# Point mutations in a nanobody designed against a TIGR02301 family protein

The starting design is a nanobody (VHH) with no reliably predicted position on its target, a TIGR02301 family protein from *Hyphomonas* sp. Every structure and every judgement of binding here comes from computation, not experiment.

Target sequence: MYKARFHGLLLSALLMAGASAAQGTLPLRGPDYFRDASELASTLGSAHAIRVRCNGREDQYWRQYMADMLSYEAPNRGALRTSLVDQFNDAYQDVSRQYLSCDNNAVEAEARYARQGQEISERMAMHYFPKRPD

Starting nanobody: QVQLQESGGGLVQPGGSLRLSCAASGFTFKTALMSWVRQAPGEGREWVSFIIGNPDATYYADSVKGRFTIARDNVKNTLYLLMDSLKSDDTAVYYCAKIAKVGPSRFYTYWGQGTQVTVSS

Predicted complex (target, then binder):
Amino acid sequence: MYKARFHGLLLSALLMAGASAAQGTLPLRGPDYFRDASELASTLGSAHAIRVRCNGREDQYWRQYMADMLSYEAPNRGALRTSLVDQFNDAYQDVSRQYLSCDNNAVEAEARYARQGQEISERMAMHYFPKRPD
Amino acid sequence: QVQLQESGGGLVQPGGSLRLSCAASGFTFKTALMSWVRQAPGEGREWVSFIIGNPDATYYADSVKGRFTIARDNVKNTLYLLMDSLKSDDTAVYYCAKIAKVGPSRFYTYWGQGTQVTVSS
């Protein structure tokens, strides 16, 4: 059984920075941030669909990642949280219909979604948390 | 197919008001994420405001809170930016933008052509 790898440092940095900034110090919560968060939510839903297909419903790794992201980035009910949840669920349903069995194509697809999620998380952390010299 | 056309820019004195409009077509408007983004001379793009959902939830950059209002008219498929108490720092080209899902995990931002706002005494 393969497991998709996120670098714990990048996940921790994003989640910790999100937690630190959730109280009003996150300066870049504009439309570009929301686009990145939507891509991440869709990617996590896609990965979760494969994970469930291959490992069963008890494997909640990607869904827990999504829940953790929401707790830092959109902790309260509202349009932002609803949109991200909808992106996750829509991707989950779509990918579940595309991969009907746990074959090599499904395994490769989850690996691709995991790499995409890491890239998006790195972009969000670099763009929104450390100040960048021009 | 997504089309965005801004209008309503112009020259205004400090303290004045303007209403920008963005006529939209080619997508379901009332649930779309729409935004206003501006670019001052020699500067990068700065987001101003965005609106999401139905019912609408609105968000503002700190530099414009309390002065600018984003709104949309779902009958006319038109996004508005009502700008009050204008300052010279608000001088910029203002762009209407739409964030859209274009693939399973891919999103794209569609831009209008922009409308010039100049705040000068």

Residues are numbered sequentially along each chain, not by an antibody scheme. Each mutant is made from the best design so far and compared with it.

## F50Y

In the nanobody's CDR2, F50Y is predicted to be deleterious. Tyrosine adds a hydroxyl to the aromatic ring, but neither version has a dependable pose, so contacts cannot explain the loss. F50 stays.

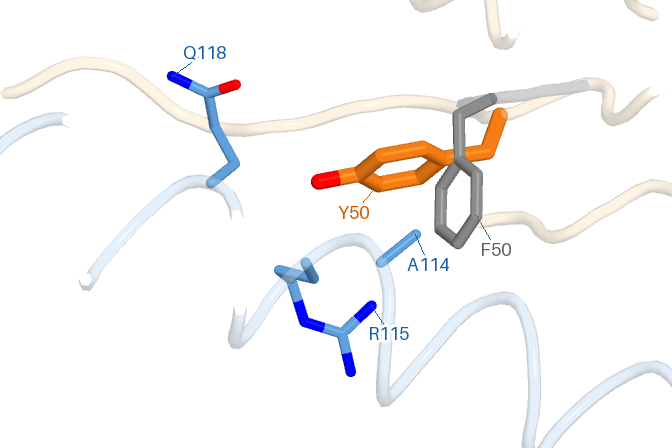
F50Y near target A114, R115 and Q118, with the old binder laid onto the new pose, the old side chain gray, the new one orange and target residues blue. Only one of the repeated predictions is pictured each time, with dashes for its possible hydrogen bonds; a bond that most other predictions lack is treated as absent in the text.

## Y59T

Predicted affinity decreases with Y59T, also in CDR2. A large aromatic side chain gives way to a short, branched one with less surface to bury. The placement is uncertain before and after, leaving the cause unresolved, and Y59 is retained.

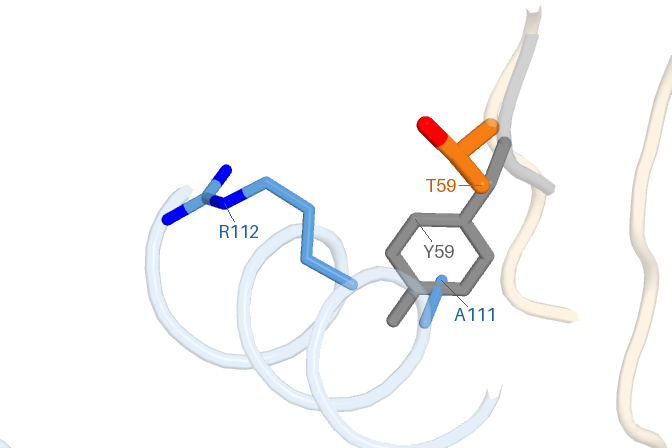
Y59T near target A111 and R112, with the old binder laid onto the new pose.

## F50I

The CDR2 mutation F50I lowers predicted affinity. Isoleucine is still hydrophobic but lacks the flat ring. Shape may therefore matter here, although neither complex is defined well enough to show how. The mutant is set aside.

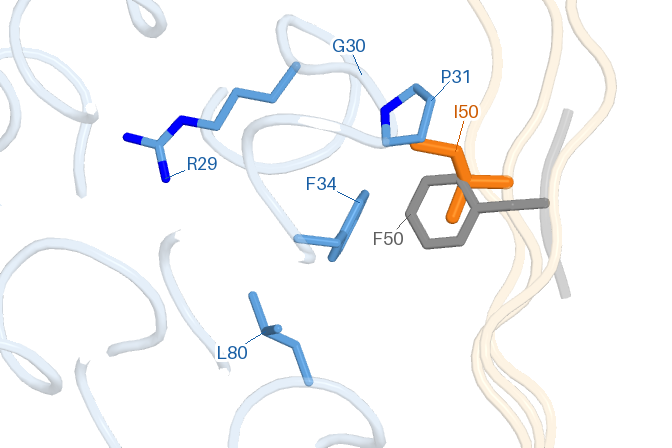
F50I with target R29, G30, P31, F34 and L80.

## S105L

In CDR3, S105L is predicted to be deleterious. Leucine adds bulk and removes a hydroxyl capable of hydrogen bonding. Without a settled pose, neither change can be tied to a contact, and the starting sequence remains the best design so far.

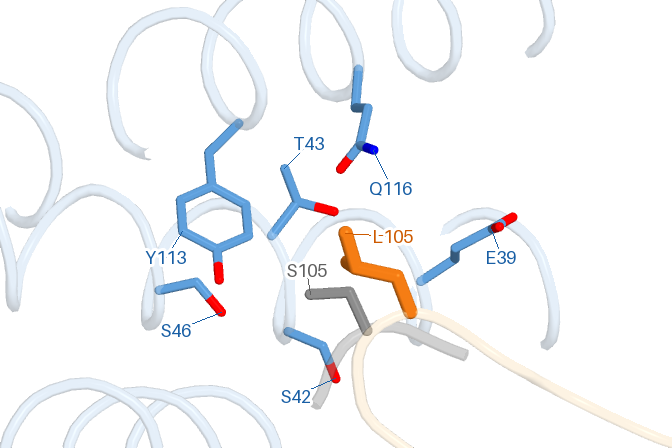
S105L with target E39, S42, T43, S46, Y113 and Q116.

## L33N

Predicted affinity increases greatly with L33N, in CDR1. With leucine the nanobody has no dependable placement; with asparagine it takes up a defined pose, and N33 rests against target F34.

Leucine might seem the more natural partner for an aromatic ring, but a flat amide can also lie against one. Asparagine's smaller size or greater polarity may suit this spot better. L33N is carried forward.

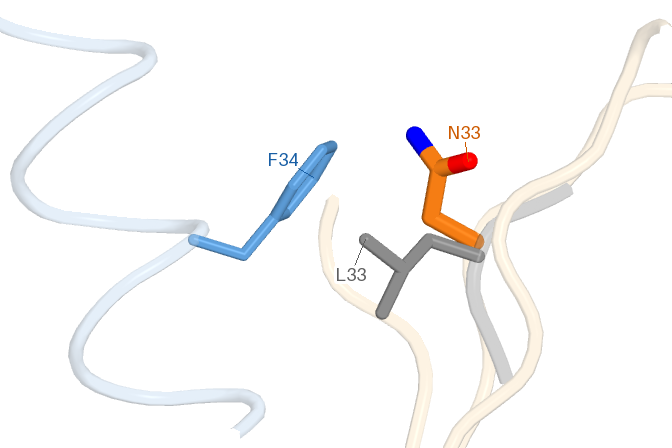
L33N beside target F34.

## R106Y

R106Y, in CDR3, is predicted to be strongly deleterious. Nanobody R106 makes only glancing contact with target E39, yet the tyrosine mutant loses the defined pose. Opposite charges attract without tight packing, so the arginine may help orient the loop toward this glutamate. R106 is kept.

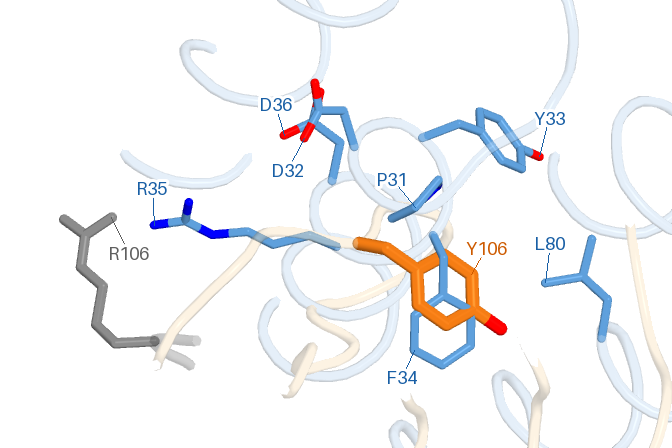
R106Y laid onto the earlier design's pose, with target P31 through D36 and L80.

## K101H

With K101H in CDR3, predicted affinity decreases sharply. Nanobody K101 just brushes target S42, Q87 and D94, whereas the mutant cannot be placed reliably. Histidine is shorter and mostly uncharged at neutral pH, so it plausibly lacks lysine's reach and its attraction to the acidic D94. The lysine stays.

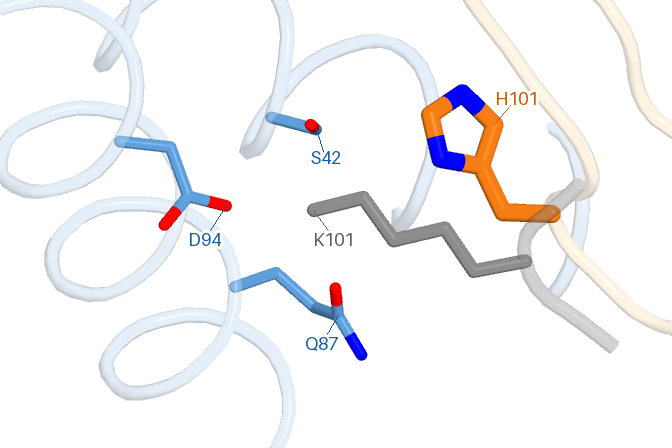
K101H laid onto the earlier design's pose, with target S42, Q87 and D94.

## S35I

The CDR1 mutation S35I is predicted to be neutral. Serine and isoleucine both sit against target P31, while elsewhere the mutant loses the contact between nanobody framework residue W47 and target R29. Any benefit from extra hydrophobic surface may be offset by that loss. The best design so far keeps S35.

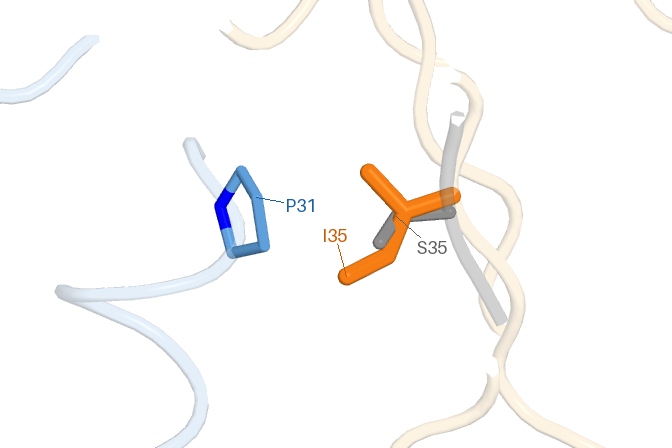
S35I beside target P31.

## K101T

K101T, in CDR3, causes a large decrease in predicted affinity. The lysine's light contacts with target S42, Q87 and D94 give way to an uncertain pose. Threonine and histidine differ in shape but fare alike, which supports the inference that length, positive charge or both matter here. K101 is again retained.

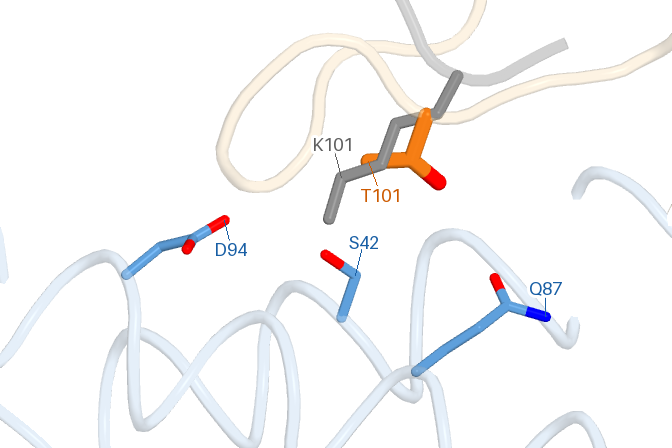
K101T with target S42, Q87 and D94.

## F107D

F107D, in CDR3, is predicted to be highly deleterious. Nanobody F107 nestles against target S38, E39 and Q87, and its backbone forms a hydrogen bond to E39. The mutant has no well-defined position.

Aspartate could in principle make the same backbone bond, so the likelier problems are the missing ring and a new negative charge near E39. The mutation is discarded.

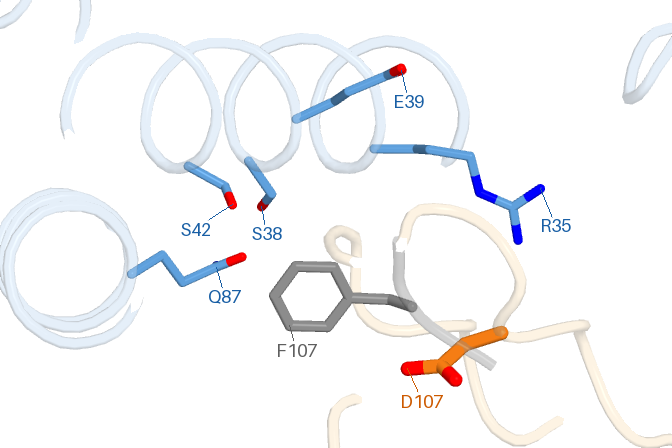
F107D with target R35, S38, E39, S42 and Q87.

## I52L

Predicted affinity falls steeply with I52L, in CDR2. Both isomers contact the hydrophobic patch formed by target F34, A79 and L80. The differences appear elsewhere: nanobody P55 gains contact with target A79, while nanobody I99 and S105 lose their contacts with target R35 and T43, respectively.

Moving the side chain's branch point may shift the nanobody enough to loosen CDR3, a reminder that conservative mutations can act at a distance. I52 stays.

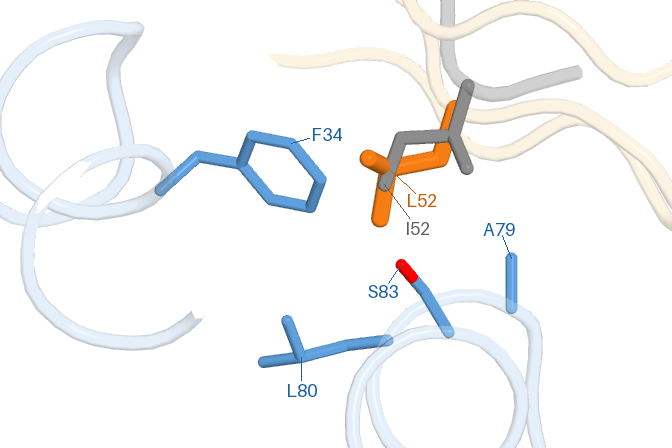
I52L with target F34, A79, L80 and S83.

## Y108R

Y108R, in CDR3, is predicted to be beneficial. Neither tyrosine nor arginine touches the target consistently, so direct contacts do not explain the gain. An effect on loop shape or overall charge is possible. The best design so far now carries L33N and Y108R.

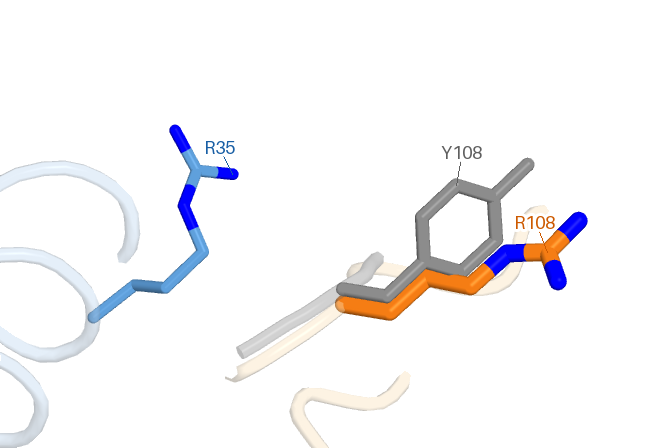
Y108R with target R35.

## F50Y in a different background

Made in the best design so far, the CDR2 mutation F50Y is predicted to be strongly deleterious. Here nanobody F50 lies against target P31 and F34, and the defined pose disappears with tyrosine.

The added hydroxyl may crowd this nonpolar contact or become buried without a hydrogen-bond partner. Together with the earlier F50Y and F50I mutants, this suggests a preference for an unsubstituted aromatic ring. F50 is kept.

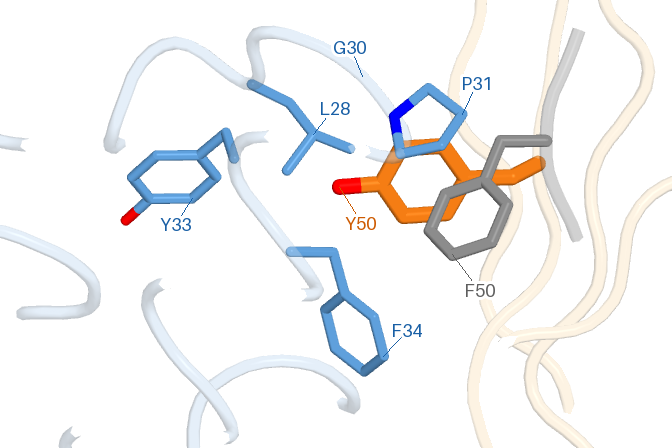
F50Y with target L28, G30, P31, Y33 and F34.

## P104T

Predicted affinity increases with P104T, in CDR3. Proline makes no persistent contact, whereas threonine grazes target S42, S46, A91, V95, Q98 and Y113. Nearby, nanobody R106 now lies against target Q116 and forms a hydrogen bond to it.

Proline restricts the backbone, so replacing it may let the loop settle closer to the target's helices. That adjustment could matter as much as threonine's own faint contacts. P104T is carried forward.

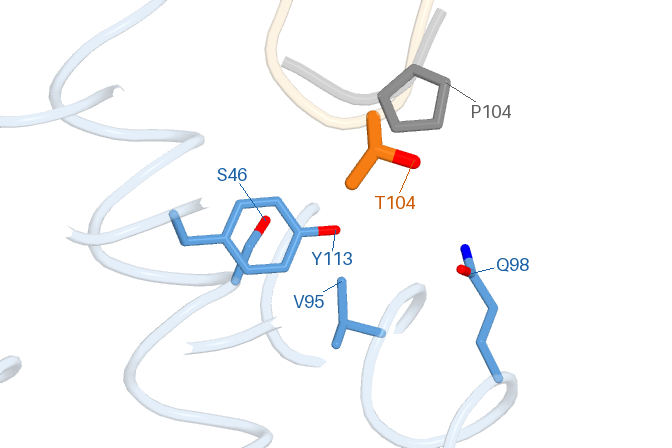
P104T with target S46, V95, Q98 and Y113.

## I99V

The CDR3 mutation I99V is predicted to be deleterious. Nanobody I99 spans target P31, F34 and R35. Valine, one carbon smaller, keeps F34 and R35 but no longer reaches P31, probably leaving a gap in the packing. I99 is retained.

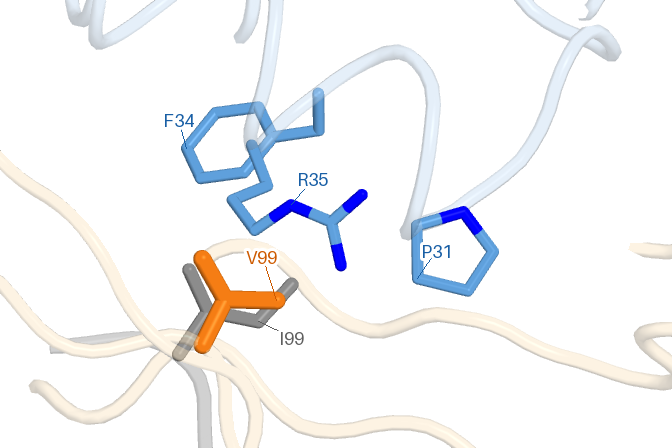
I99V with target P31, F34 and R35.

## The final design

The best design overall combines L33N, P104T and Y108R. Its predicted binding is far better than that of the start, although the modelled interface is only moderately certain.

Final nanobody: QVQLQESGGGLVQPGGSLRLSCAASGFTFKTANMSWVRQAPGEGREWVSFIIGNPDATYYADSVKGRFTIARDNVKNTLYLLMDSLKSDDTAVYYCAKIAKVGTSRFRTYWGQGTQVTVSS

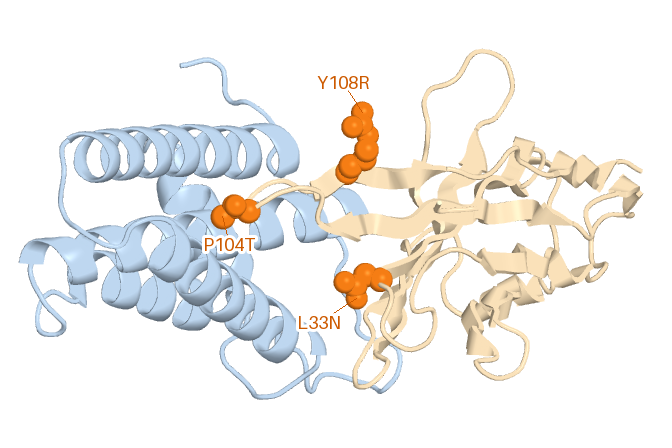
The final complex, with the target pale blue, the nanobody pale orange and the side chains changed by L33N, P104T and Y108R as orange spheres.

## What this target wants from a binder

The predictions favor closely fitted packing around target P31 and F34. On the nanobody, this means phenylalanine at 50, isoleucine at 99, asparagine in preference to leucine at 33, and isoleucine at 52, which also reaches target A79 and L80. Nanobody W47 and Y59 extend the contact along the target's loop, toward R29 and L26 respectively. Nanobody position 35 accepts either serine or isoleucine.

Along the target's more polar helical surface, the predictions favor a CDR3 that combines positive charge, hydrogen bonding and an aromatic ring. In the final model, nanobody R106 forms a salt bridge with target E39 and a hydrogen bond to Q116, despite the like charge of target R123 nearby. Nanobody S105 also hydrogen-bonds to target Q116, and nanobody T109 to target R35. Nanobody F107 lies across target R35, S38, E39 and Q87. The loop does best with lysine at 101, threonine at 104 and arginine at 108, the last for reasons the contacts do not reveal.

The changes to avoid in the nanobody, on these predictions, are removing the positive charge at 101 or 106, putting an acid in place of the ring at 107, adding hydrophobic bulk at 105 and shortening the side chain at 59 or 99. At 50 and 52, even an added hydroxyl or a shifted branch is predicted to be costly.